The target was a DUF6438 domain-containing protein from Clostridiaceae.

Target sequence: MSGLIEKADIREITLERTMSYGRFPVYKIIFRNDGTAIYEGKDNVEKIGRYIGEIDKNDFNWLVELINKLNFLDLDDNYSLNESESASVITTVEYDGKRKRVANHAEAGPMELWTIEKVIDGIIFDIYWENEDEVGAE

Starting binder sequence: MKTYEEKEKIKKKKFLKNLKKVLKVLEDEDEIDYEEYSKQLKKAQKSDNKLDDFRVKYFEKKKKKKK

Computed backbone of the complex, before any changes:
Amino acid sequence: MSGLIEKADIREITLERTMSYGRFPVYKIIFRNDGTAIYEGKDNVEKIGRYIGEIDKNDFNWLVELINKLNFLDLDDNYSLNESESASVITTVEYDGKRKRVANHAEAGPMELWTIEKVIDGIIFDIYWENEDEVGAE
Amino acid sequence: MKTYEEKEKIKKKKFLKNLKKVLKVLEDEDEIDYEEYSKQLKKAQKSDNKLDDFRVKYFEKKKKKKK
Repeated sequence: MSGLIEKADIREITLERTMSYGRFPVYKIIFRNDGTAIYEGKDNVEKIGRYIGEIDKNDFNWLVELINKLNFLDLDDNYSLNESESASVITTVEYDGKRKRVANHAEAGPMELWTIEKVIDGIIFDIYWENEDEVGAE
Repeated sequence: MKTYEEKEKIKKKKFLKNLKKVLKVLEDEDEIDYEEYSKQLKKAQKSDNKLDDFRVKYFEKKKKKKK
């Protein structure tokens, strides 16, 4: 019963998938407890550019429950193997003035971390995204 | 004859279906059945890898096919 009694007032959850050999998806997602969702697609993704959407409150709450149930806040800050050229996934949770950031290189982290990362992906698929084309910029 | 979007959507649905099974293991119990969790997670990973591979191949062809 440890770690789940008090749900942190999680205000923002961020996931960032960074470049690996230029072949894999490169994007960033931000979910906020006010229902804001921001997606930035950079490469090897179906949606390129900035998009705004809404995350359903039930989905946000379920993600928070999952994060707590899987003890994300107790994970190490960095998981890596001796593979310096693999993709990295950086997951950050902001709560109550604090920040927990977990870097997962080459899927070195535990299965609980992979699960959280992929649930975030699943929520992205469920959101209706509206283009927010960059005006006049490169 | 199916478009990229239709093919990708099929693979996404498979992945999401398998991911939901993982979540069900995690939601339905106060104590995590780690054997079942690991089993369902491997299925979800397999479908995720297939989706990723499909996307990588598509974007590689798109980049090569400048014309």

All structures and binding effects described here were computed, and none was measured.

## Mutant 1: F15W/K63T

Applied to the starting binder, the first parent sequence, F15W/K63T was predicted to be detrimental to binding. In helix 1, W15 kept the packing of F15 against target K118 and F125 and also reached D121 and G122. In helix 2, T63 traded the lysine's salt bridge to target D43 and hydrogen bond to N44 for a hydrogen bond to R23, which lost its salt bridge with binder E60. These polar losses may have outweighed the added packing, but neither substitution was tested alone.

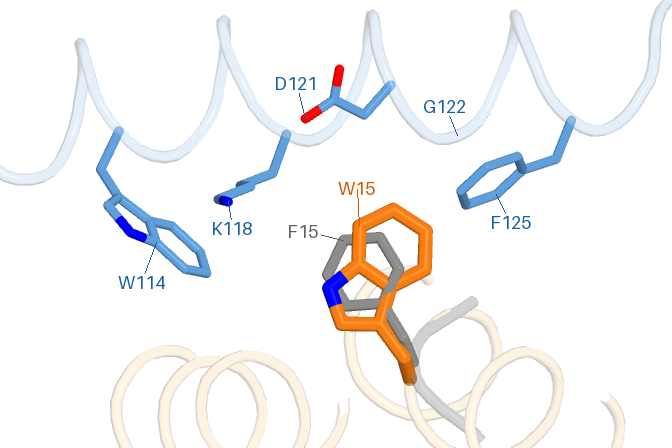
F15W beside target W114, K118, D121, G122 and F125, with the old side chain in gray, the new one in orange and target residues in blue. Only one of the repeated predictions is pictured each time, with dashes for its possible hydrogen bonds; only those that persist from model to model count as bonds in the text.

## Mutant 2: K12R

According to the model, K12R likely enhanced binding, and this mutant became the parent sequence. Both side chains lay against target F125 from helix 1. Elsewhere, binder Y37 gained contact with target E112, while binder L16 left F125. Arginine's flat guanidinium group may suit an aromatic ring better than lysine's amine, although the contacts did not establish this.

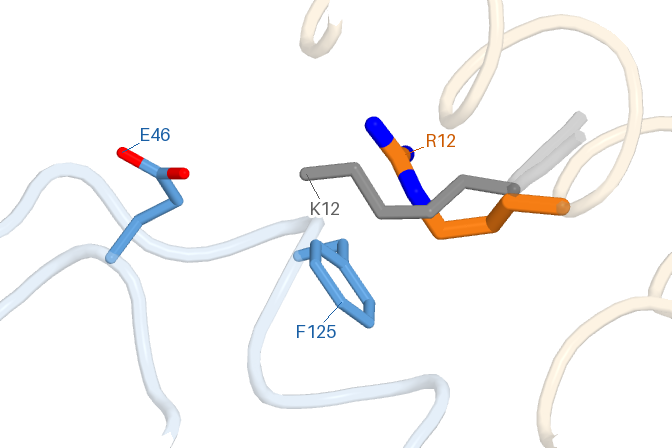
K12R with target E46 and F125.

## Mutant 3: Q45K/F59V

Binding was evaluated for Q45K/F59V, which hurt it in the prediction. Both positions lay in helix 2. K45 rested on target W114 as the glutamine had. F59 had covered target loop residues N44, V45 and E46, whereas the smaller valine reached only N44, and binder V56 also lost contact with target F24. Reduced coverage of these loops was a plausible cause.

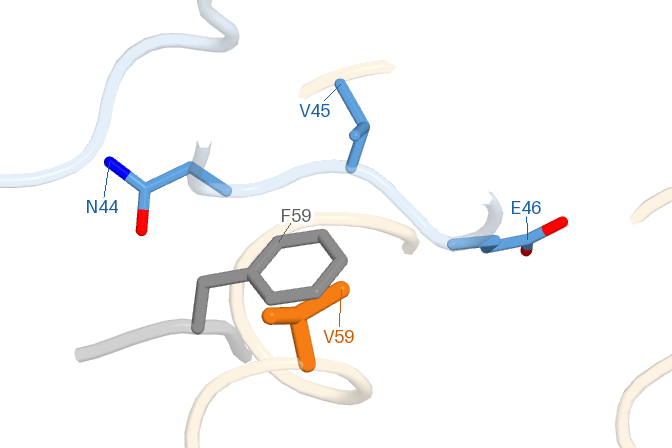
F59V with target N44, V45 and E46.

## Mutant 4: Q45K

Per the model, Q45K alone probably left recognition of the target intact, and the parent sequence was kept. Lysine, like glutamine, has methylene groups that can lie against a ring, and it preserved the contact with target W114. This pointed to F59V as the source of the decline in mutant 3.

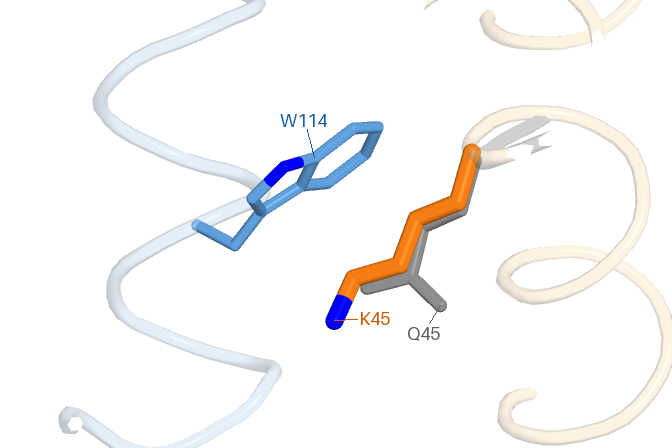
Q45K with target W114.

## Mutant 5: D52Q/V56A

Against the target, the D52Q/V56A variant was predicted to perform better than the parent sequence, and it was carried forward together with R12. In helix 2, D52 had formed a salt bridge with target K118, while Q52 only grazed K118 and P25. V56 had touched target F24, and A56 sat against R23 instead. Binder D53 gained a salt bridge to R23, Y4 gained a hydrogen bond to target E46, and L16 returned to target F125. The smaller alanine may have let the R23 loop settle differently, but the effects of the substitutions could not be separated.

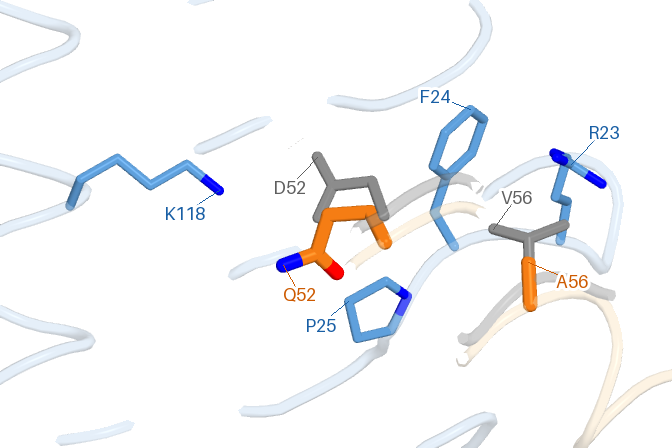
D52Q/V56A with target R23, F24, P25 and K118.

## Mutant 6: L23F/Q45S

With L23F/Q45S, the modelled association with the target seemed to deteriorate. L23, in helix 1, had fitted against target W62, L66 and V119; phenylalanine kept W62 and V119 but lost L66. S45 still touched target W114. Binder R55 also lost its hydrogen bond to the target N44 backbone. A rigid ring may fit this hydrophobic patch less well than leucine, though a contribution from Q45S could not be excluded.

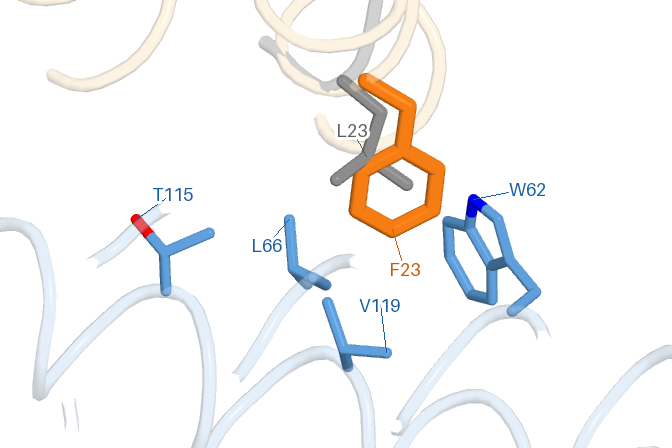
L23F with target W62, L66, T115 and V119.

## Mutant 7: L41K/E60D

Applied to the parent sequence, L41K/E60D was predicted to be neutral for binding and was not retained. In helix 2, K41 preserved the leucine's packing on target M111 and W114, presumably through its aliphatic stem. The shorter D60 lost the salt bridge from E60 to target R23, while binder Q45 gained a hydrogen bond to target E107. That salt bridge appeared dispensable here, perhaps because binder D53 also paired with R23.

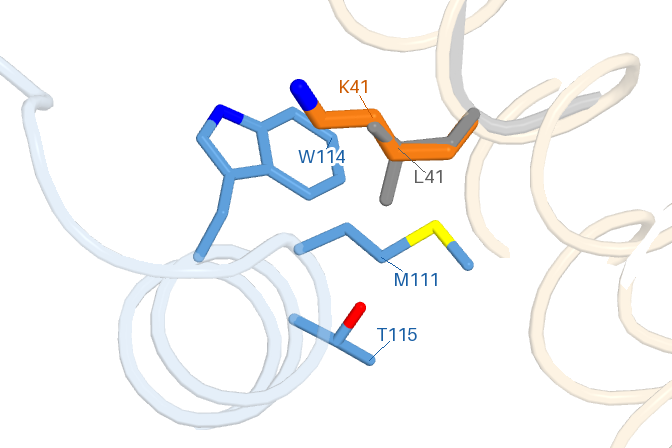
L41K with target M111, W114 and T115.

## Mutant 8: K65E

The model indicated that K65E likely had no effect on binding, so the parent sequence stood. Neither side chain at this position near the end of helix 2 made lasting contact with the target, which probably explained why charge reversal was tolerated. The hydrogen bond from binder R55 to the target N44 backbone disappeared without evident cost.

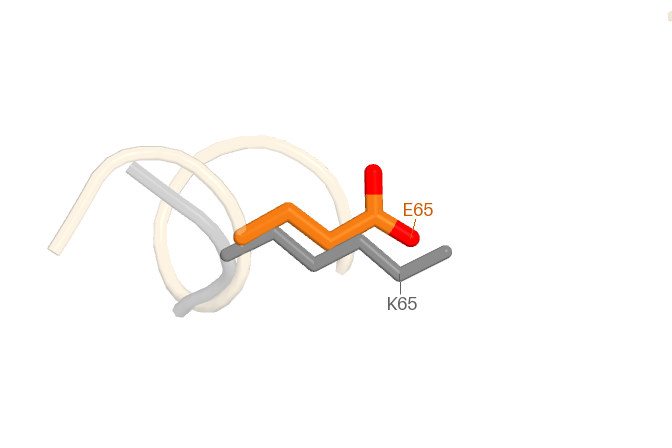
K65E, with no target residue near enough to be drawn.

## Mutant 9: K57D

Evaluation of K57D suggested that it neither helped nor hurt binding, and it was not kept. K57, in helix 2, had no persistent target contact, whereas D57 formed a salt bridge with target R23. Since binder D53 and E60 already engaged that arginine in the parent sequence, another carboxylate may have had little to add.

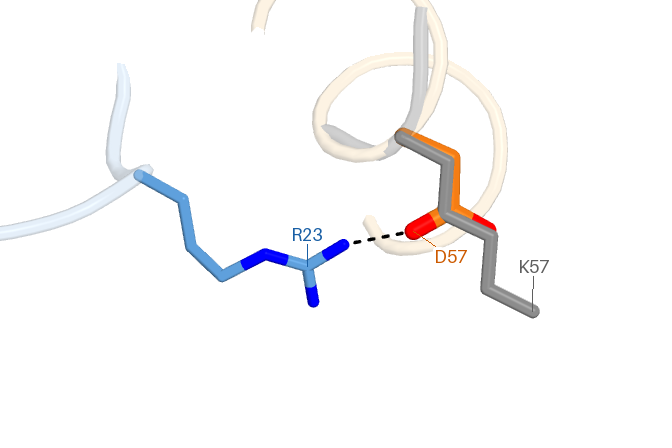
K57D with target R23.

## Mutant 10: Y37E/Q45L

Per the model, Y37E/Q45L probably impaired recognition of the target severely. Y37, in helix 2, had packed against target M111 and E112 and hydrogen-bonded to T115 and the M111 backbone. Glutamate retained only the M111 packing, while L45 maintained contact with target W114. Replacing the ring with a negative charge close to E112 was the more likely cause, although Y37E was not tested alone.

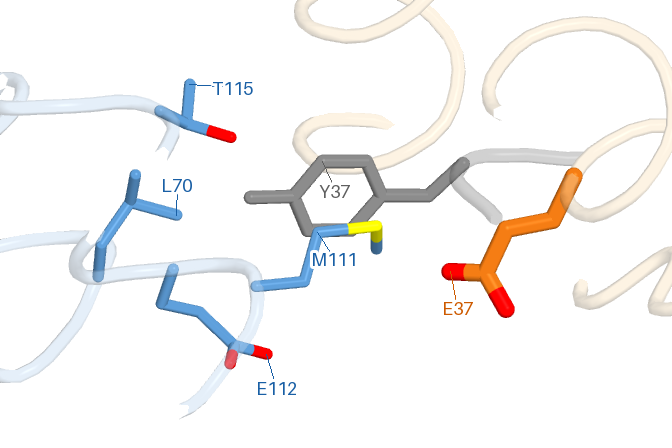
Y37E with target L70, M111, E112 and T115.

## Mutant 11: L23I/Y37R

Against the target, the L23I/Y37R variant was predicted to perform on par with the parent sequence, which was retained. I23 kept contact with target W62 but exchanged L66 and V119 for T115. R37 touched only target M111 and, like E37, lacked the tyrosine's hydrogen bonds. Their loss alone therefore seemed insufficient to explain mutant 10. Unless I23 compensated, the difference suggested that a long cation suited the surroundings of target E112 far better than an anion.

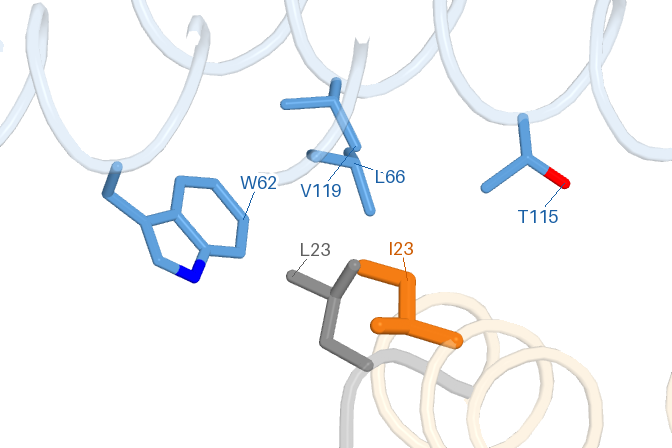
L23I with target W62, L66, T115 and V119.

## Mutant 12: Y37E/D53L

With Y37E/D53L, the computed association with the target deteriorated sharply. E37 lost the tyrosine's hydrogen bonds and only brushed target M111. L53 made no stable contact, removing the aspartate's salt bridge to target R23. A second large decline with Y37E, alongside a different substitution, strengthened the inference that an acid was poorly suited to position 37.

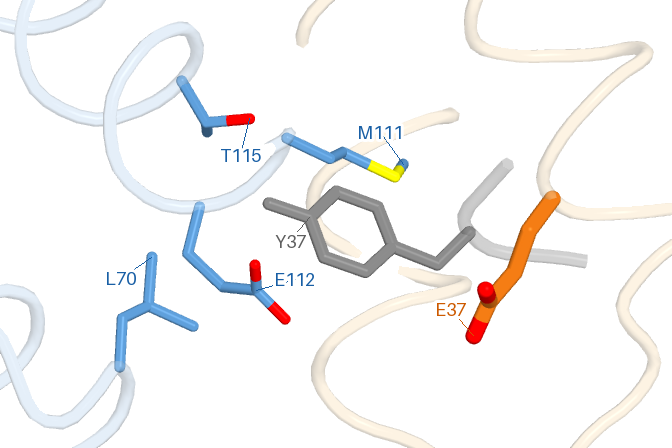
Y37E with target L70, M111, E112 and T115.

## Mutant 13: D28F

Applied to the parent sequence, D28F was predicted to be neutral for binding and was not adopted. In the loop between the binder's helices, F28 kept the backbone hydrogen bond to target K69 and added packing against W62, E65, L66 and K69. Backbone bonding to K69 also shifted from binder L26 to E27 and D30. The contacts did not explain why the extra packing brought no gain.

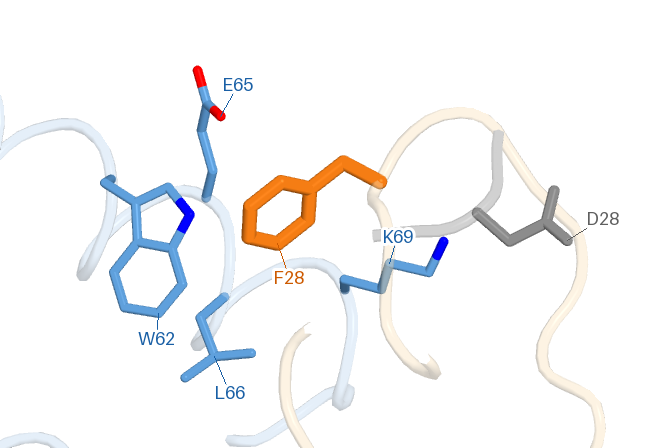
D28F with target W62, E65, L66 and K69, with the old binder overlaid on the new pose.

## Mutant 14: L26Q

According to the model, L26Q likely diminished binding greatly. L26, at the end of helix 1, had packed against target L70 and formed a backbone hydrogen bond to K69; glutamine made only marginal contact with either. Hydrogen bonds from binder D28 to K69 and from Y37 to the target M111 backbone were also lost. A polar amide probably could not replace leucine on this hydrophobic surface, loosening the surrounding interface.

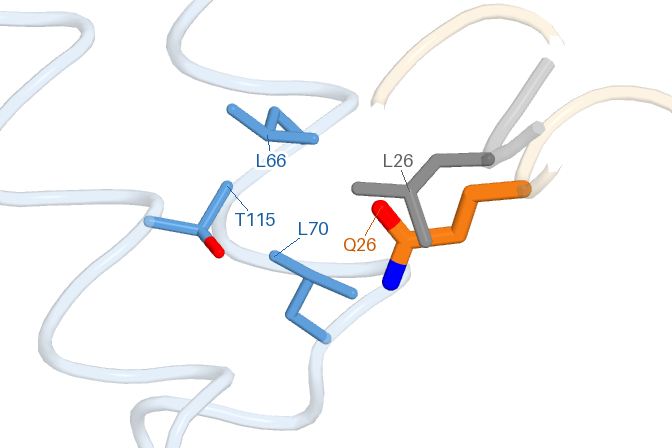
L26Q with target L66, L70 and T115.

## Mutant 15: D48N/R55H

Binding was evaluated for D48N/R55H, which hurt it in the model. In helix 2, N48 still lay against target W114 and K118, but a hydrogen bond replaced the salt bridge to K118. H55 kept the hydrogen bond to the target N44 backbone and touched P25, but lost the arginine's salt bridge to E46. Binder Y4 also lost its hydrogen bond to E46. Each substitution removed a complementary charge, and either could have been responsible.

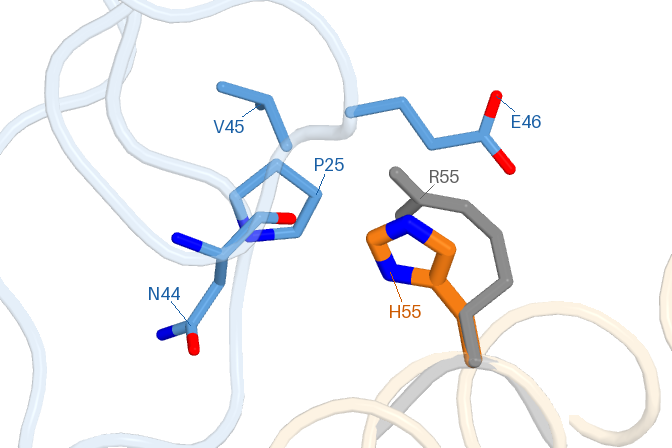
R55H with target P25, N44, V45 and E46.

## Mutant 16: L26M

Per the model, L26M probably left recognition of the target intact, and the parent sequence was unchanged. Methionine preserved the leucine's packing on target L70 and backbone hydrogen bond to K69, and also lay against K69. The contrast with the similarly sized glutamine suggested that hydrophobicity mattered more than exact shape here.

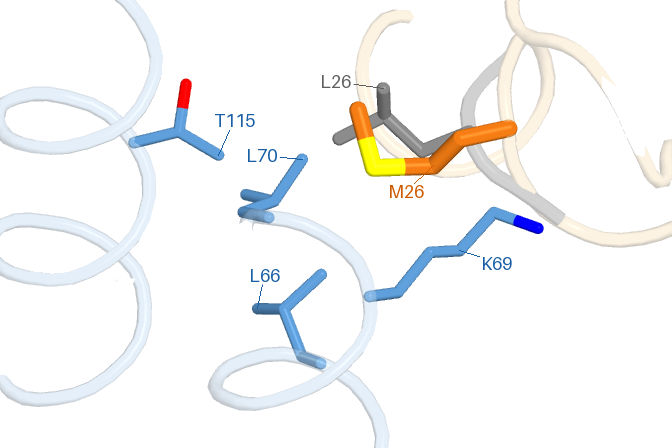
L26M with target L66, K69, L70 and T115.

## Mutant 17: F59D

Against the target, the F59D variant was predicted to perform far worse than the parent sequence. Aspartate kept none of the phenylalanine's contacts with target N44, V45 and E46, and binder Y4 also disengaged from E46. Together with the milder decline seen with valine, this suggested that the loop needed a large nonpolar partner. Repulsion from target D43 and E46 may have added to the penalty.

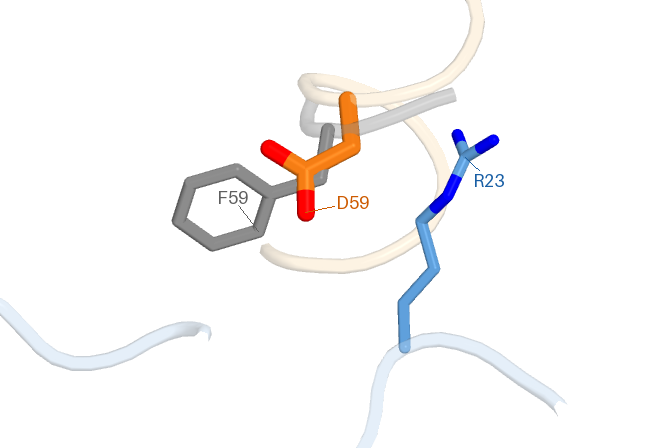
F59D with target R23, with the old binder overlaid on the new pose.

## Mutant 18: D53G/R55L

With D53G/R55L, the modelled association with the target seemed to weaken. Neither new residue held a target contact. Position 53 lost its salt bridge to target R23, and position 55 lost its bonds to target E46 and the N44 backbone. Binder A56 also left R23. The lost charge pairs or glycine's low helix propensity could have accounted for the decline.

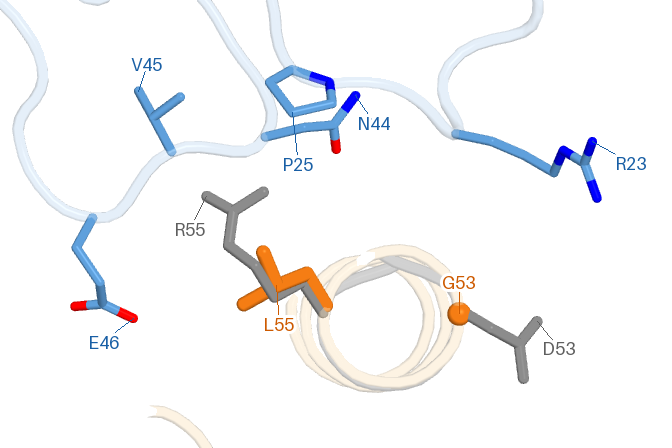
D53G/R55L with target R23, P25, N44, V45 and E46.

## Mutant 19: Q52A/A56Y

Applied to the parent sequence, Q52A/A56Y was predicted to be detrimental to binding. A52 gave up the glutamine's slight contact with target P25 and K118, while Y56 lay against R23 as alanine had. Nearby, binder D53 lost its salt bridge to R23, and R55 lost its bonds to target N44 and E46. The bulky tyrosine may have crowded these loops, although it was not tested alone.

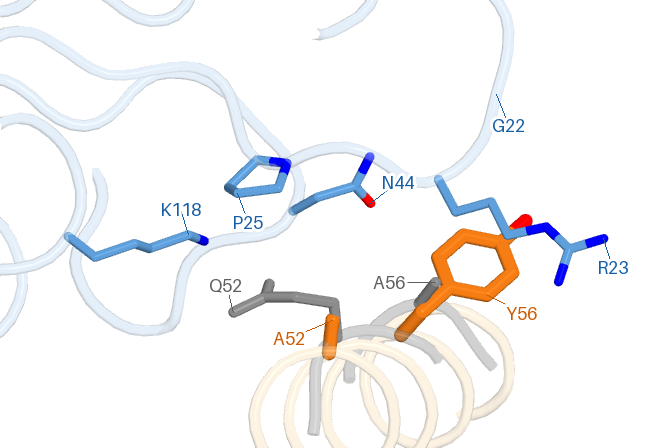
Q52A/A56Y with target G22, R23, P25, N44 and K118.

## Final design and target preferences

The best design overall was mutant 5, carrying K12R/D52Q/V56A. It was predicted to bind better than the starting binder, and its interface was modelled with confidence.

Final binder sequence: MKTYEEKEKIKRKKFLKNLKKVLKVLEDEDEIDYEEYSKQLKKAQKSDNKLQDFRAKYFEKKKKKKK

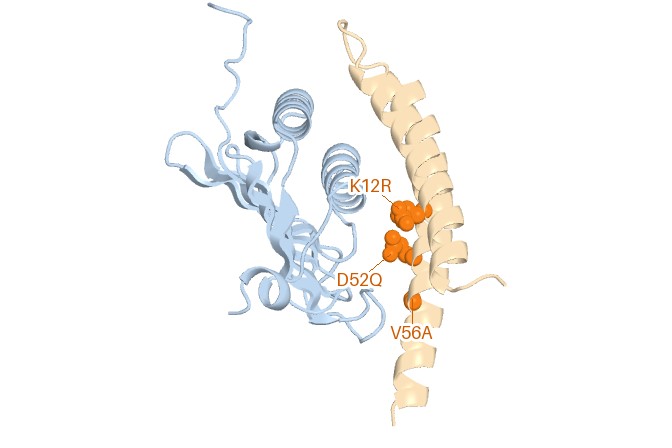
The whole final complex, with the target in pale blue, the binder in pale orange and side chains that differ from the start as orange spheres.

On the target's helices, the predictions favored leucine or methionine at binder position 26 against L70, an aliphatic residue at 23 near W62, and arginine over lysine at 12 against F125. Binder Y37 fitted the surface formed by target M111, E112 and T115, where arginine also appeared acceptable. Binder F15, L16 and L19 lined the target helix bearing K118, V119 and F125, though their individual contributions were not tested. Positions 41 and 45, against target W114, tolerated lysine.

At the target's loops, the predictions favored a large hydrophobic residue at binder position 59, with phenylalanine the best tried, and the pairing of Q52 with a small A56. They also favored keeping binder D53, R55 and K63 opposite target R23, E46 and D43, respectively, and D48 opposite helical K118, although this evidence came only from double mutants.

The changes most strongly disfavored were a polar residue at binder position 26 and acids at 59 and, by inference, 37. Valine at 59 and, less certainly, aromatic rings at 23 and 56 were also unfavorable. Extra contacts at positions 28 and 57 brought no predicted benefit.